# Reshaping a nanobody against a bacterial toxin

The target was a toxin from the bacterial order Hyphomicrobiales, or possibly one domain of it. The binding site spanned a helical face and a neighboring strand, mixing hydrophobic side chains with acidic and polar ones.

Target sequence: MRFDGYQLTPLAEADLEEIWVYTLNEWSLEQANSYINNVIDAFEGLRDGSKRDRPTDIRSGYLKYAVGSHVIYFWEDANSLIVVRILHGRMDVGRYL

Starting nanobody: EVQLVESGGGVVQPGGSLRLSCAASGFTISRAFMYWYRQAAGIERELIASIFGNFEGAYVDSVKGRFTISRDNSENTMYLQMNSLRAEDTGLYYCASDRGFSSSVSPSSYKYWGQGTLVTVSS

Computed backbone of the complex, before any changes:
């Protein structure tokens, strides 16, 4: 089953912008845009069902998907994929969810 | 329906200036990744500038200090101010948008492109 669309919470929007800024400062504009495109492609793949998610240990109903060095945390609301956070894989997810 | 329409291209002498516009419809530019690309004859399109979120624009080295990307969210329009133009800046200039904070687009298209506007820098 696929979702009708995706959207990000305000916290996830901030997460995505921070990833772009960090990657831009550490590498290059081309590498930053390539990395962000991979994250956005993951949103679309989760939306259309081509990518497989996994349940979290943190809360019932949350799902996760790893892309690069980050993990996308999301859930379904009214046939929409809701991206809740995009956190670095080394972060303590309980502290931020 | 998503549309991007570039304008402002033209012929200019070396050292001159141009301002390109990219009018967007069908989505809100402040919630998307917005890009300027250019393509010289016989060369692949190259990314030259990006803007996203609340962050200031970012540039490739060849245009830093000469080009400025900006947007007017009330007009849903992105701009590229090009100063100190050189012959090697000649080419077709495209605006592009990627999906950002939300999407319901067709599976066959993840990026939107304008038709391009021609910039010619010659004496």
């Amino acid at each position: 089953m696929r979702f009708d669309g995706y959207q990000l919470t305000p916290l996830a929007e901030a997460d995505l912008e921070e990833i772009w800024v960090y990657t831009l400062n550490e590498w290059s504009l081309e590498q930053a845009n390539s990395y962000i495109n991979n994250v956005i492609d993951a949103f679309e793949g989760l939306r259309d069902g081509s990518k497989r998610d996994r349940p979290t240990d943190i809360r019932s109903g949350y799902l996760k998907y790893a892309v690069g060095s980050h993990v996308i945390y999301f859930w379904e609301d009214a046939n929409s994929l809701i991206v809740v956070r995009i956190l670095h894989g080394r972060m303590d997810v309980g502290r931020y969810l | 329906e998503v549309q991007l329409v570039e304008s402002g291209g033209g012929v200019v002498q070396p050292g001159g200036s141009l301002r390109l516009s990219c009018a967007a419809s069908g989505f809100t530019i402040s919630r998307a990744f917005m890009y300027w690309y250019r393509q010289a004859a016989g060369i692949e399109r190259e990314l030259i500038a990006s803007i996203f979120g609340n962050f200031e624009g970012a540039y490739v080295d060849s245009v830093k200090g000469r080009f400025t990307i900006s947007r007017d969210n009330s007009e849903n329009t992105m701009y590229l101010q090009m100063n100190s133009l050189r012959a090697e800046d000649t080419g077709l200039y495209y605006c592009a948008s990627d999906r950002g904070f939300s999407s319901s687009v067709s599976p066959s298209s993840y990026k939107y492109w304008g038709q391009g506007t021609l910039v010619t820098v010659s004496s």

Numbering runs sequentially along each chain, not by an antibody scheme. Every structure and change in binding here was computed, and none was measured. Each round made one or two replacements in the working design, the best nanobody so far, and was judged against it.

## The CDR loops and the helical face

Round 1 tried R31Y+R99Y, and predicted affinity fell sharply. In CDR1, R31 had formed a salt bridge with the target's E13, while R99 in CDR3 had only grazed the target's I40 and E44. The variant could not be placed reliably, so its contacts were unknown. Removing positive charges beside an acidic surface was a plausible cause, though neither replacement could be blamed alone. Both were dropped.

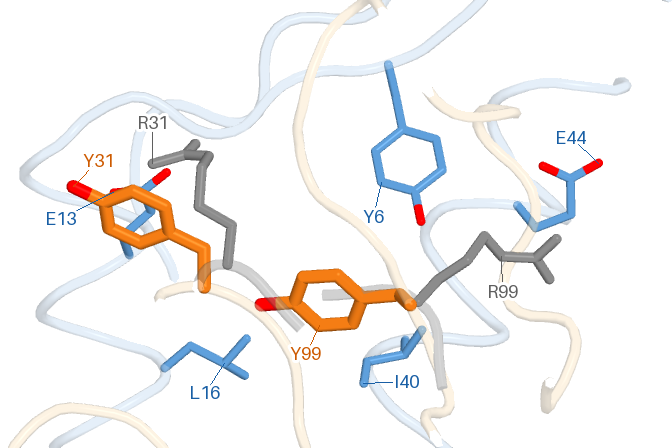
R31Y+R99Y is shown with target residues E13, I40 and E44, with old side chains in gray, new ones in orange and the target's in blue. Throughout, dashed lines are the polar contacts of just the one model drawn; the text goes by what most predictions agree on, which may be fewer bonds.

In round 2, N54Y left predicted affinity about the same. The backbone hydrogen bond between this CDR2 residue and the target's E17 gave way to a glancing contact. Apparently that bond mattered little, and the ring found nothing to settle against. The working design kept N54.

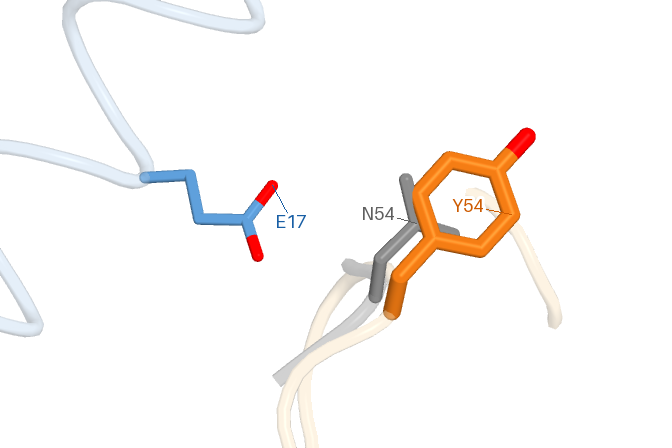
N54Y is shown with the target's E17.

Round 3 paired F52Y+A58V, and the modelled interaction became much weaker. In CDR2, F52 had rested against the target's L16, E17 and W20, and A58 against its W20, L24 and L29. No dependable arrangement emerged for the variant. A branched valine may have crowded a spot that fitted alanine, but this round could not separate the replacements, and the pair was discarded.

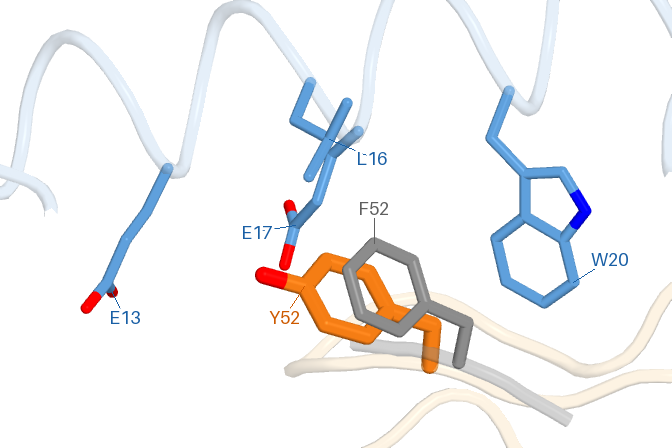
F52Y is shown with target residues E13, L16, E17 and W20.

With N54K in round 4, predicted affinity was essentially unchanged. Lysine preserved the backbone hydrogen bond to the target's E17 but formed no salt bridge. Nearby, the binder's F52 lost contact with target L16, and its F55 with target W20. Simply putting a positive charge near an acid seemed insufficient, and N54 stayed.

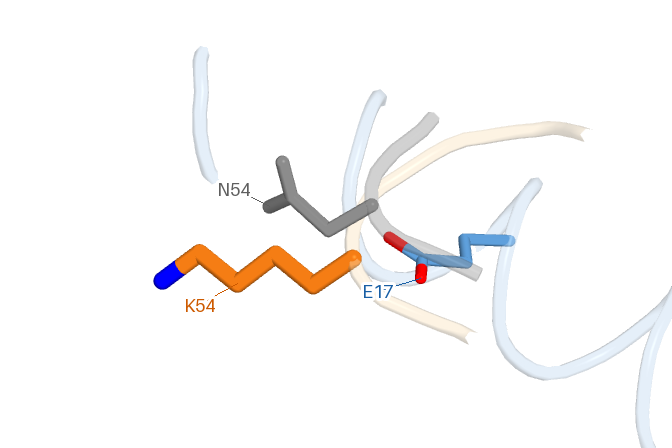
N54K is shown with the target's E17.

Round 5 introduced D98S in CDR3, and the modelled interaction held steady. Aspartate had brushed the target's N37 and I40, whereas serine hydrogen-bonded to N37. Meanwhile the binder's F101 lost its packing against target L16, which may have offset the gain. The replacement was not kept.

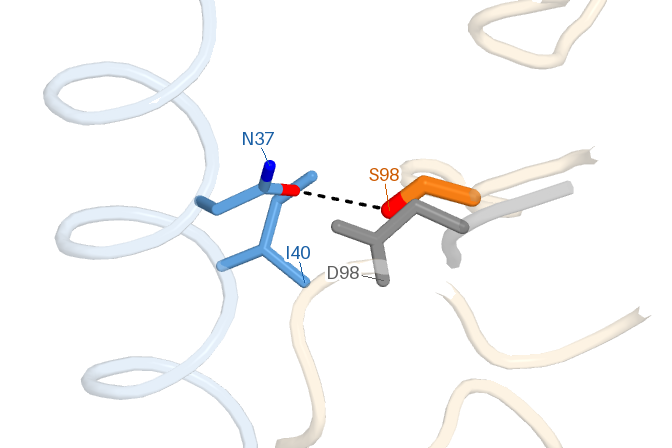
D98S is shown with target residues N37 and I40.

Round 6 combined F55A+S104T, and predicted affinity increased. In CDR2, F55 had covered the target's W20, V21 and L24; alanine retained only the W20 contact and the backbone hydrogen bond to E17. In CDR3, serine had skimmed the target's D4, and threonine skimmed D4 and G5. Elsewhere, the binder's G100 gained a backbone hydrogen bond to target Y6, while its A58 lost contact with target L29.

Shedding a bulky ring may have let the loops settle more comfortably, though the credit could not be divided between the replacements. Both entered the working design.

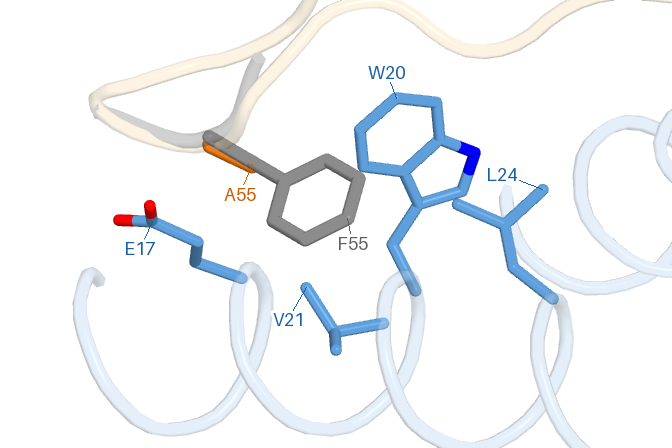
F55A is shown with target residues E17, W20, V21 and L24.

## Where the strand meets the helix

In round 7, R31N+F101Y weakened the modelled interaction. Asparagine gave up the salt bridge to the target's E13 and found no lasting partner. In CDR3, F101 had made a backbone-to-backbone hydrogen bond with the target's L8 and leaned on E13 and L16; tyrosine lay against L8 and L16 without that bond.

The binder's S103 also lost its packing against target Y6, and its V105 a backbone bond with target D4. The missing charge, the loosened hold on the strand, or both could have been responsible. Neither replacement was retained.

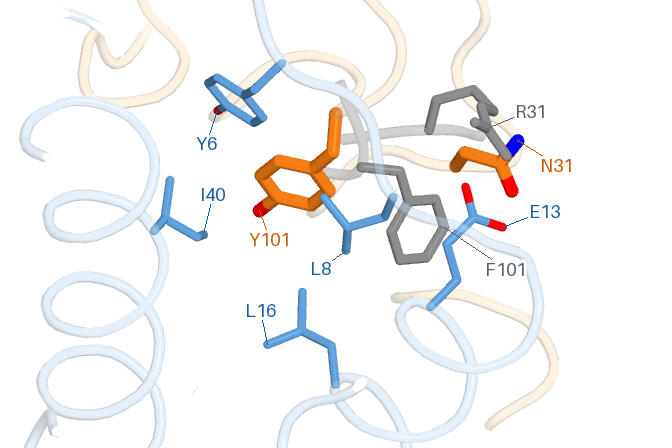
R31N+F101Y is shown with target residues Y6, L8, E13 and L16.

Round 8 tested F101M+T104M, with no appreciable change in predicted affinity. Methionine at 101 kept the backbone bond to the target's L8 and the contact with E13, but lost L16. M104 had no stable contact, while the binder's S103 gained a hydrogen bond to the backbone of target Y6. This suggested that position 101 did not require an aromatic ring. The working design stayed as it was.

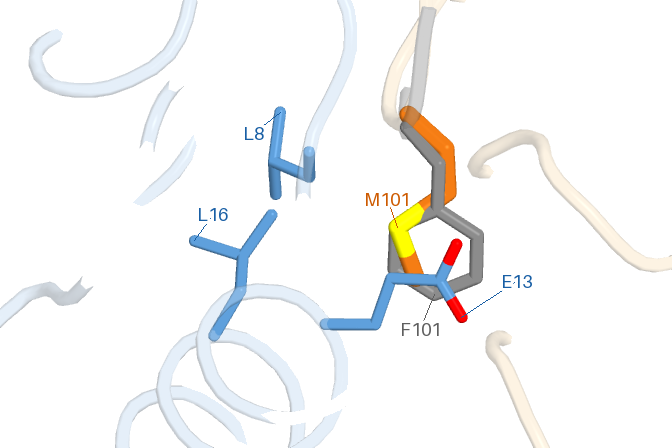
F101M is shown with target residues L8, E13 and L16.

## Around the target's W20 and E17

F33Y+A55V came in round 9, and predicted affinity decreased. In CDR1, F33 had nestled against the target's W20, I36 and I40; tyrosine traded I40 for the target's N33. Valine at 55 touched the target's E17, W20 and V21 but lost the backbone hydrogen bond to E17. A hydroxyl can be costly to bury among hydrophobic residues, and a branched side chain can restrict a loop's backbone. Either might have contributed, and both replacements were dropped.

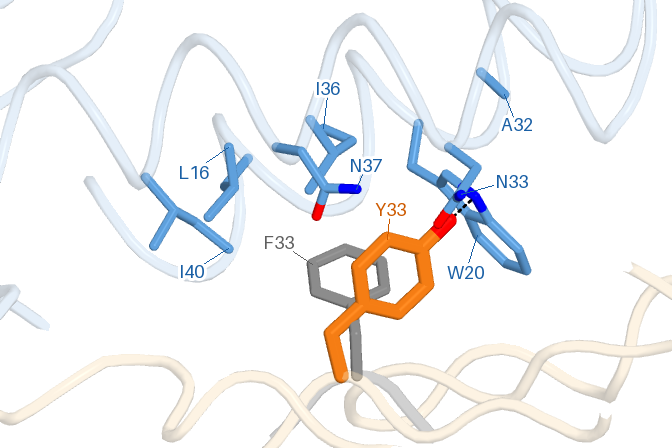
F33Y is shown with target residues including W20, N33, I36 and I40.

Round 10 made F52D+F101N, and the modelled interaction weakened drastically. The two phenylalanines had together covered the target's E13, L16, E17 and W20, and without them no trustworthy placement was found. Small polar side chains probably could not replace that packing, and aspartate also brought negative charge toward an acidic patch. Their separate costs were unknown, and the pair was rejected.

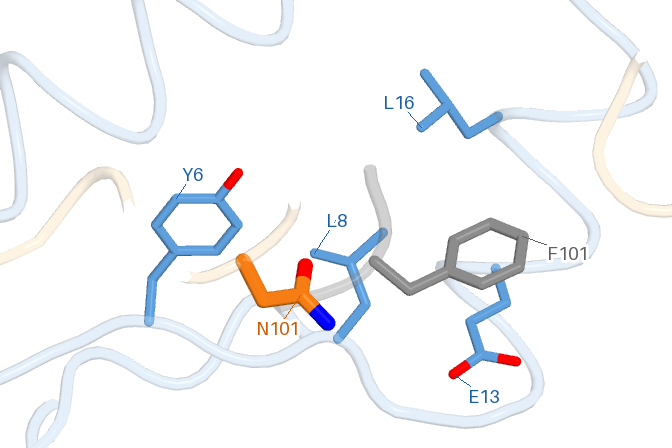
F101N is shown with target residues Y6, L8, E13 and L16, with the variant laid onto the earlier design's pose.

After F52Y+G53E in round 11, predicted affinity stayed roughly level. Tyrosine preserved the packing against the target's L16, E17 and W20, which made A58V the likelier culprit in round 3. G53 had scarcely reached E17, and glutamate now put a like charge close to the target's E13 and E17.

The binder's F33, D98 and F101 gained packing against target L16, I40 and Y6, respectively. However, its G100 and S103 lost their backbone bonds to Y6, and F101 lost contact with E13. Gains and penalties may have cancelled, and the pair was not adopted.

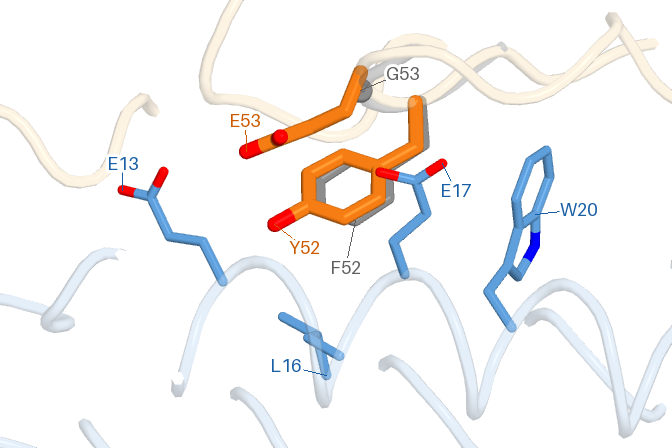
F52Y+G53E is shown with target residues E13, L16, E17 and W20.

## CDR3 along the strand

Round 12 tried S103R, which made little difference to the modelled interaction. Serine had packed against the target's Y6 and paired with its backbone, whereas arginine made only faint contact there. The binder's A58 regained target L29, but the contacts did not clearly explain why the loss cost so little. S103 remained.

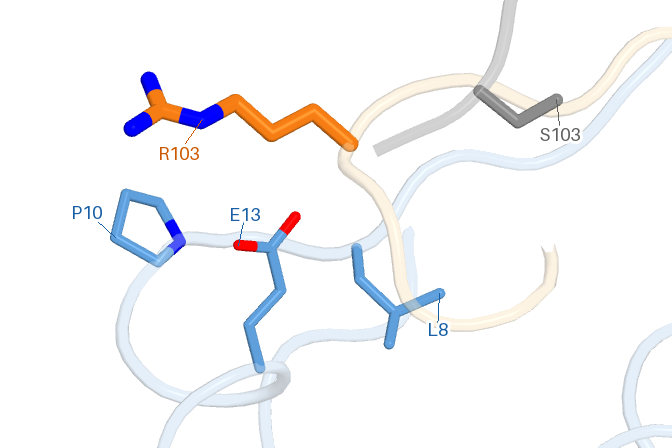
S103R is shown with target residues L8, P10 and E13, with the old binder laid onto the new pose.

In round 13, F101L strengthened the modelled interaction. Leucine kept the backbone bond to the target's L8 and the contacts with E13 and L16, and added packing against L8 itself. The binder's F33 also reached target L16, and its D98 settled against target I40. As the only replacement, leucine earned the credit. Its compact, branched shape probably fitted this hydrophobic corner better than a flat ring or a long methionine. It joined the working design.

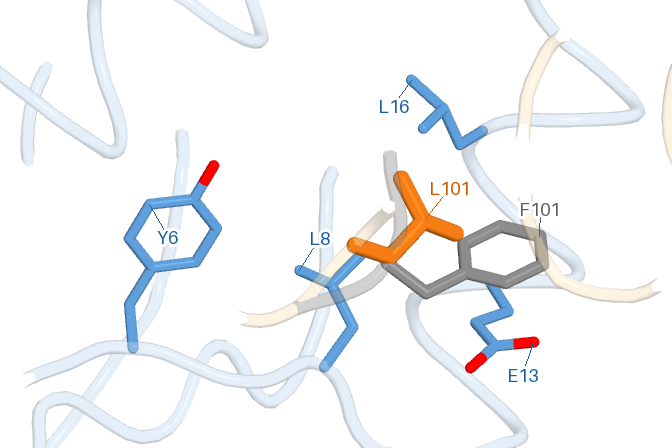
F101L is shown with target residues Y6, L8, E13 and L16.

## The charged and polar residues of the helices

Round 14 brought N54D, and predicted affinity hardly moved. Aspartate maintained the backbone hydrogen bond to the target's E17 despite sharing its charge. With aromatic, positive and negative replacements all making little difference, the side chain at 54 appeared unimportant. Asparagine was left in place.

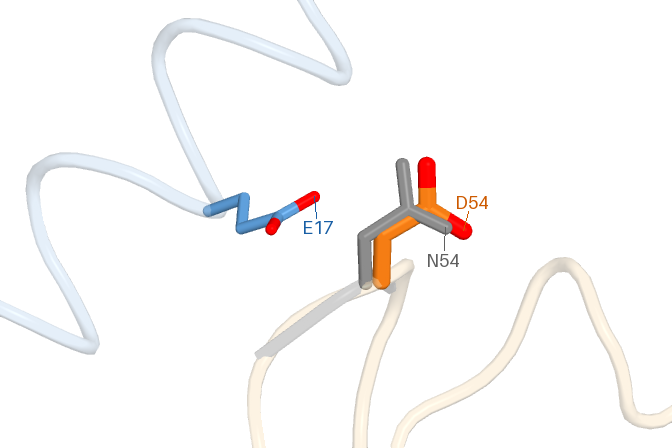
N54D is shown with the target's E17.

Round 15 combined F52Y+G53R, and predicted affinity rose. Tyrosine retained the packing against the target's L16, E17 and W20 and added a hydrogen bond to the backbone of E13. Where glycine had offered almost nothing, arginine lay along the target's E13, A14 and E17 and formed salt bridges with both glutamates. The binder's S50 gained contact with target L29, although its N54 lost the bond to E17, and its L101 lost both the L8 backbone bond and the E13 contact.

The contrast with round 11 pointed toward complementary charge at 53. That remained an inference, since position 101 had changed in between and tyrosine's new bond could also have helped. Both replacements were carried forward.

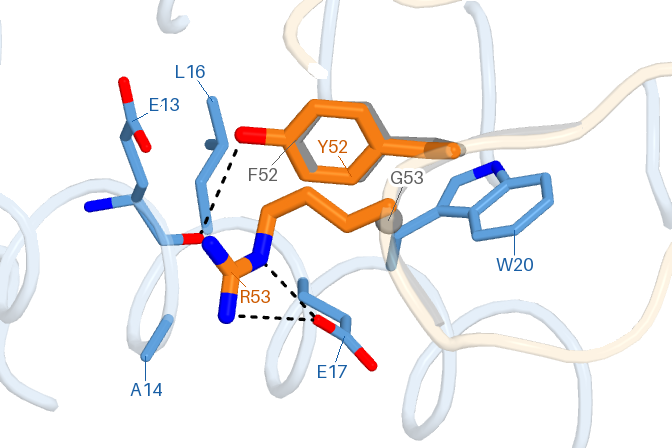
F52Y+G53R is shown with target residues E13, A14, L16, E17 and W20.

With K111F in round 16, the modelled interaction was about as strong as before. This CDR3 lysine had only brushed the target's N37, and phenylalanine found no consistent partner. The binder's S50 exchanged its packing against target L29 for a hydrogen bond to target N33. Position 111 seemed too peripheral to benefit from a ring, and lysine stayed.

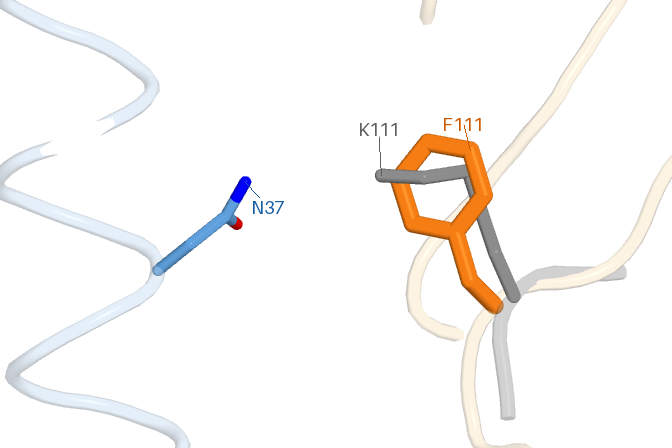
K111F is shown with the target's N37.

## The whole interface

The best design overall came from round 15 and carried F52Y+G53R+F55A+F101L+S104T. Its predicted affinity was far higher than the starting nanobody's, though confidence in its modelled interface was only moderate.

Final nanobody: EVQLVESGGGVVQPGGSLRLSCAASGFTISRAFMYWYRQAAGIERELIASIYRNAEGAYVDSVKGRFTISRDNSENTMYLQMNSLRAEDTGLYYCASDRGLSSTVSPSSYKYWGQGTLVTVSS

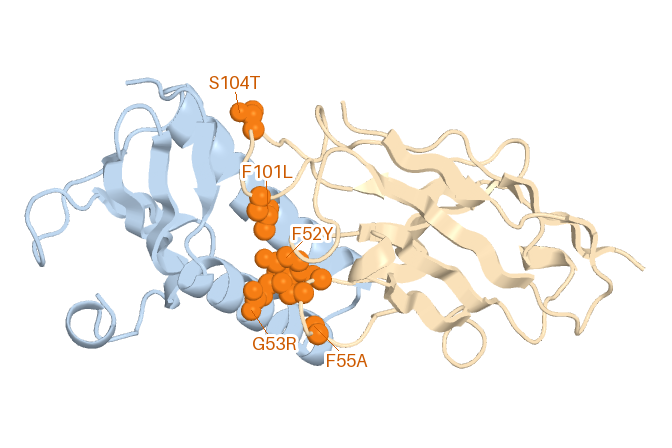
The whole final complex is shown with the target in pale blue, the binder in pale orange and the side chains that differ from the start as orange spheres.

The predictions favored a binder that covered the target's hydrophobic face and met its acidic edge with positive charge. On the binder, that meant aromatic rings at 33 and 52 against the target's L16 and W20, and arginines at 31 and 53 facing E13, with R53 also pairing with E17. Leucine at 101, which ended up against the target's L8 and I40, was the only improvement traced to a single replacement. Small alanines at 55 and 58 fitted around the target's W20, while the binder's L47 and S50 covered target L29 and its S103 paired with the backbone of target Y6.

The predictions disfavored variants that removed R31, put small polar residues at 52 and 101, or carried valine at 55 or 58 or tyrosine at 33 or 101, although each of those warnings came from paired replacements. Changes tried at 54, 98, 103 and 111 made little difference. Overall, the models favored well-fitted hydrophobic side chains over sheer bulk, and positive charges placed where they could actually reach the target's glutamates.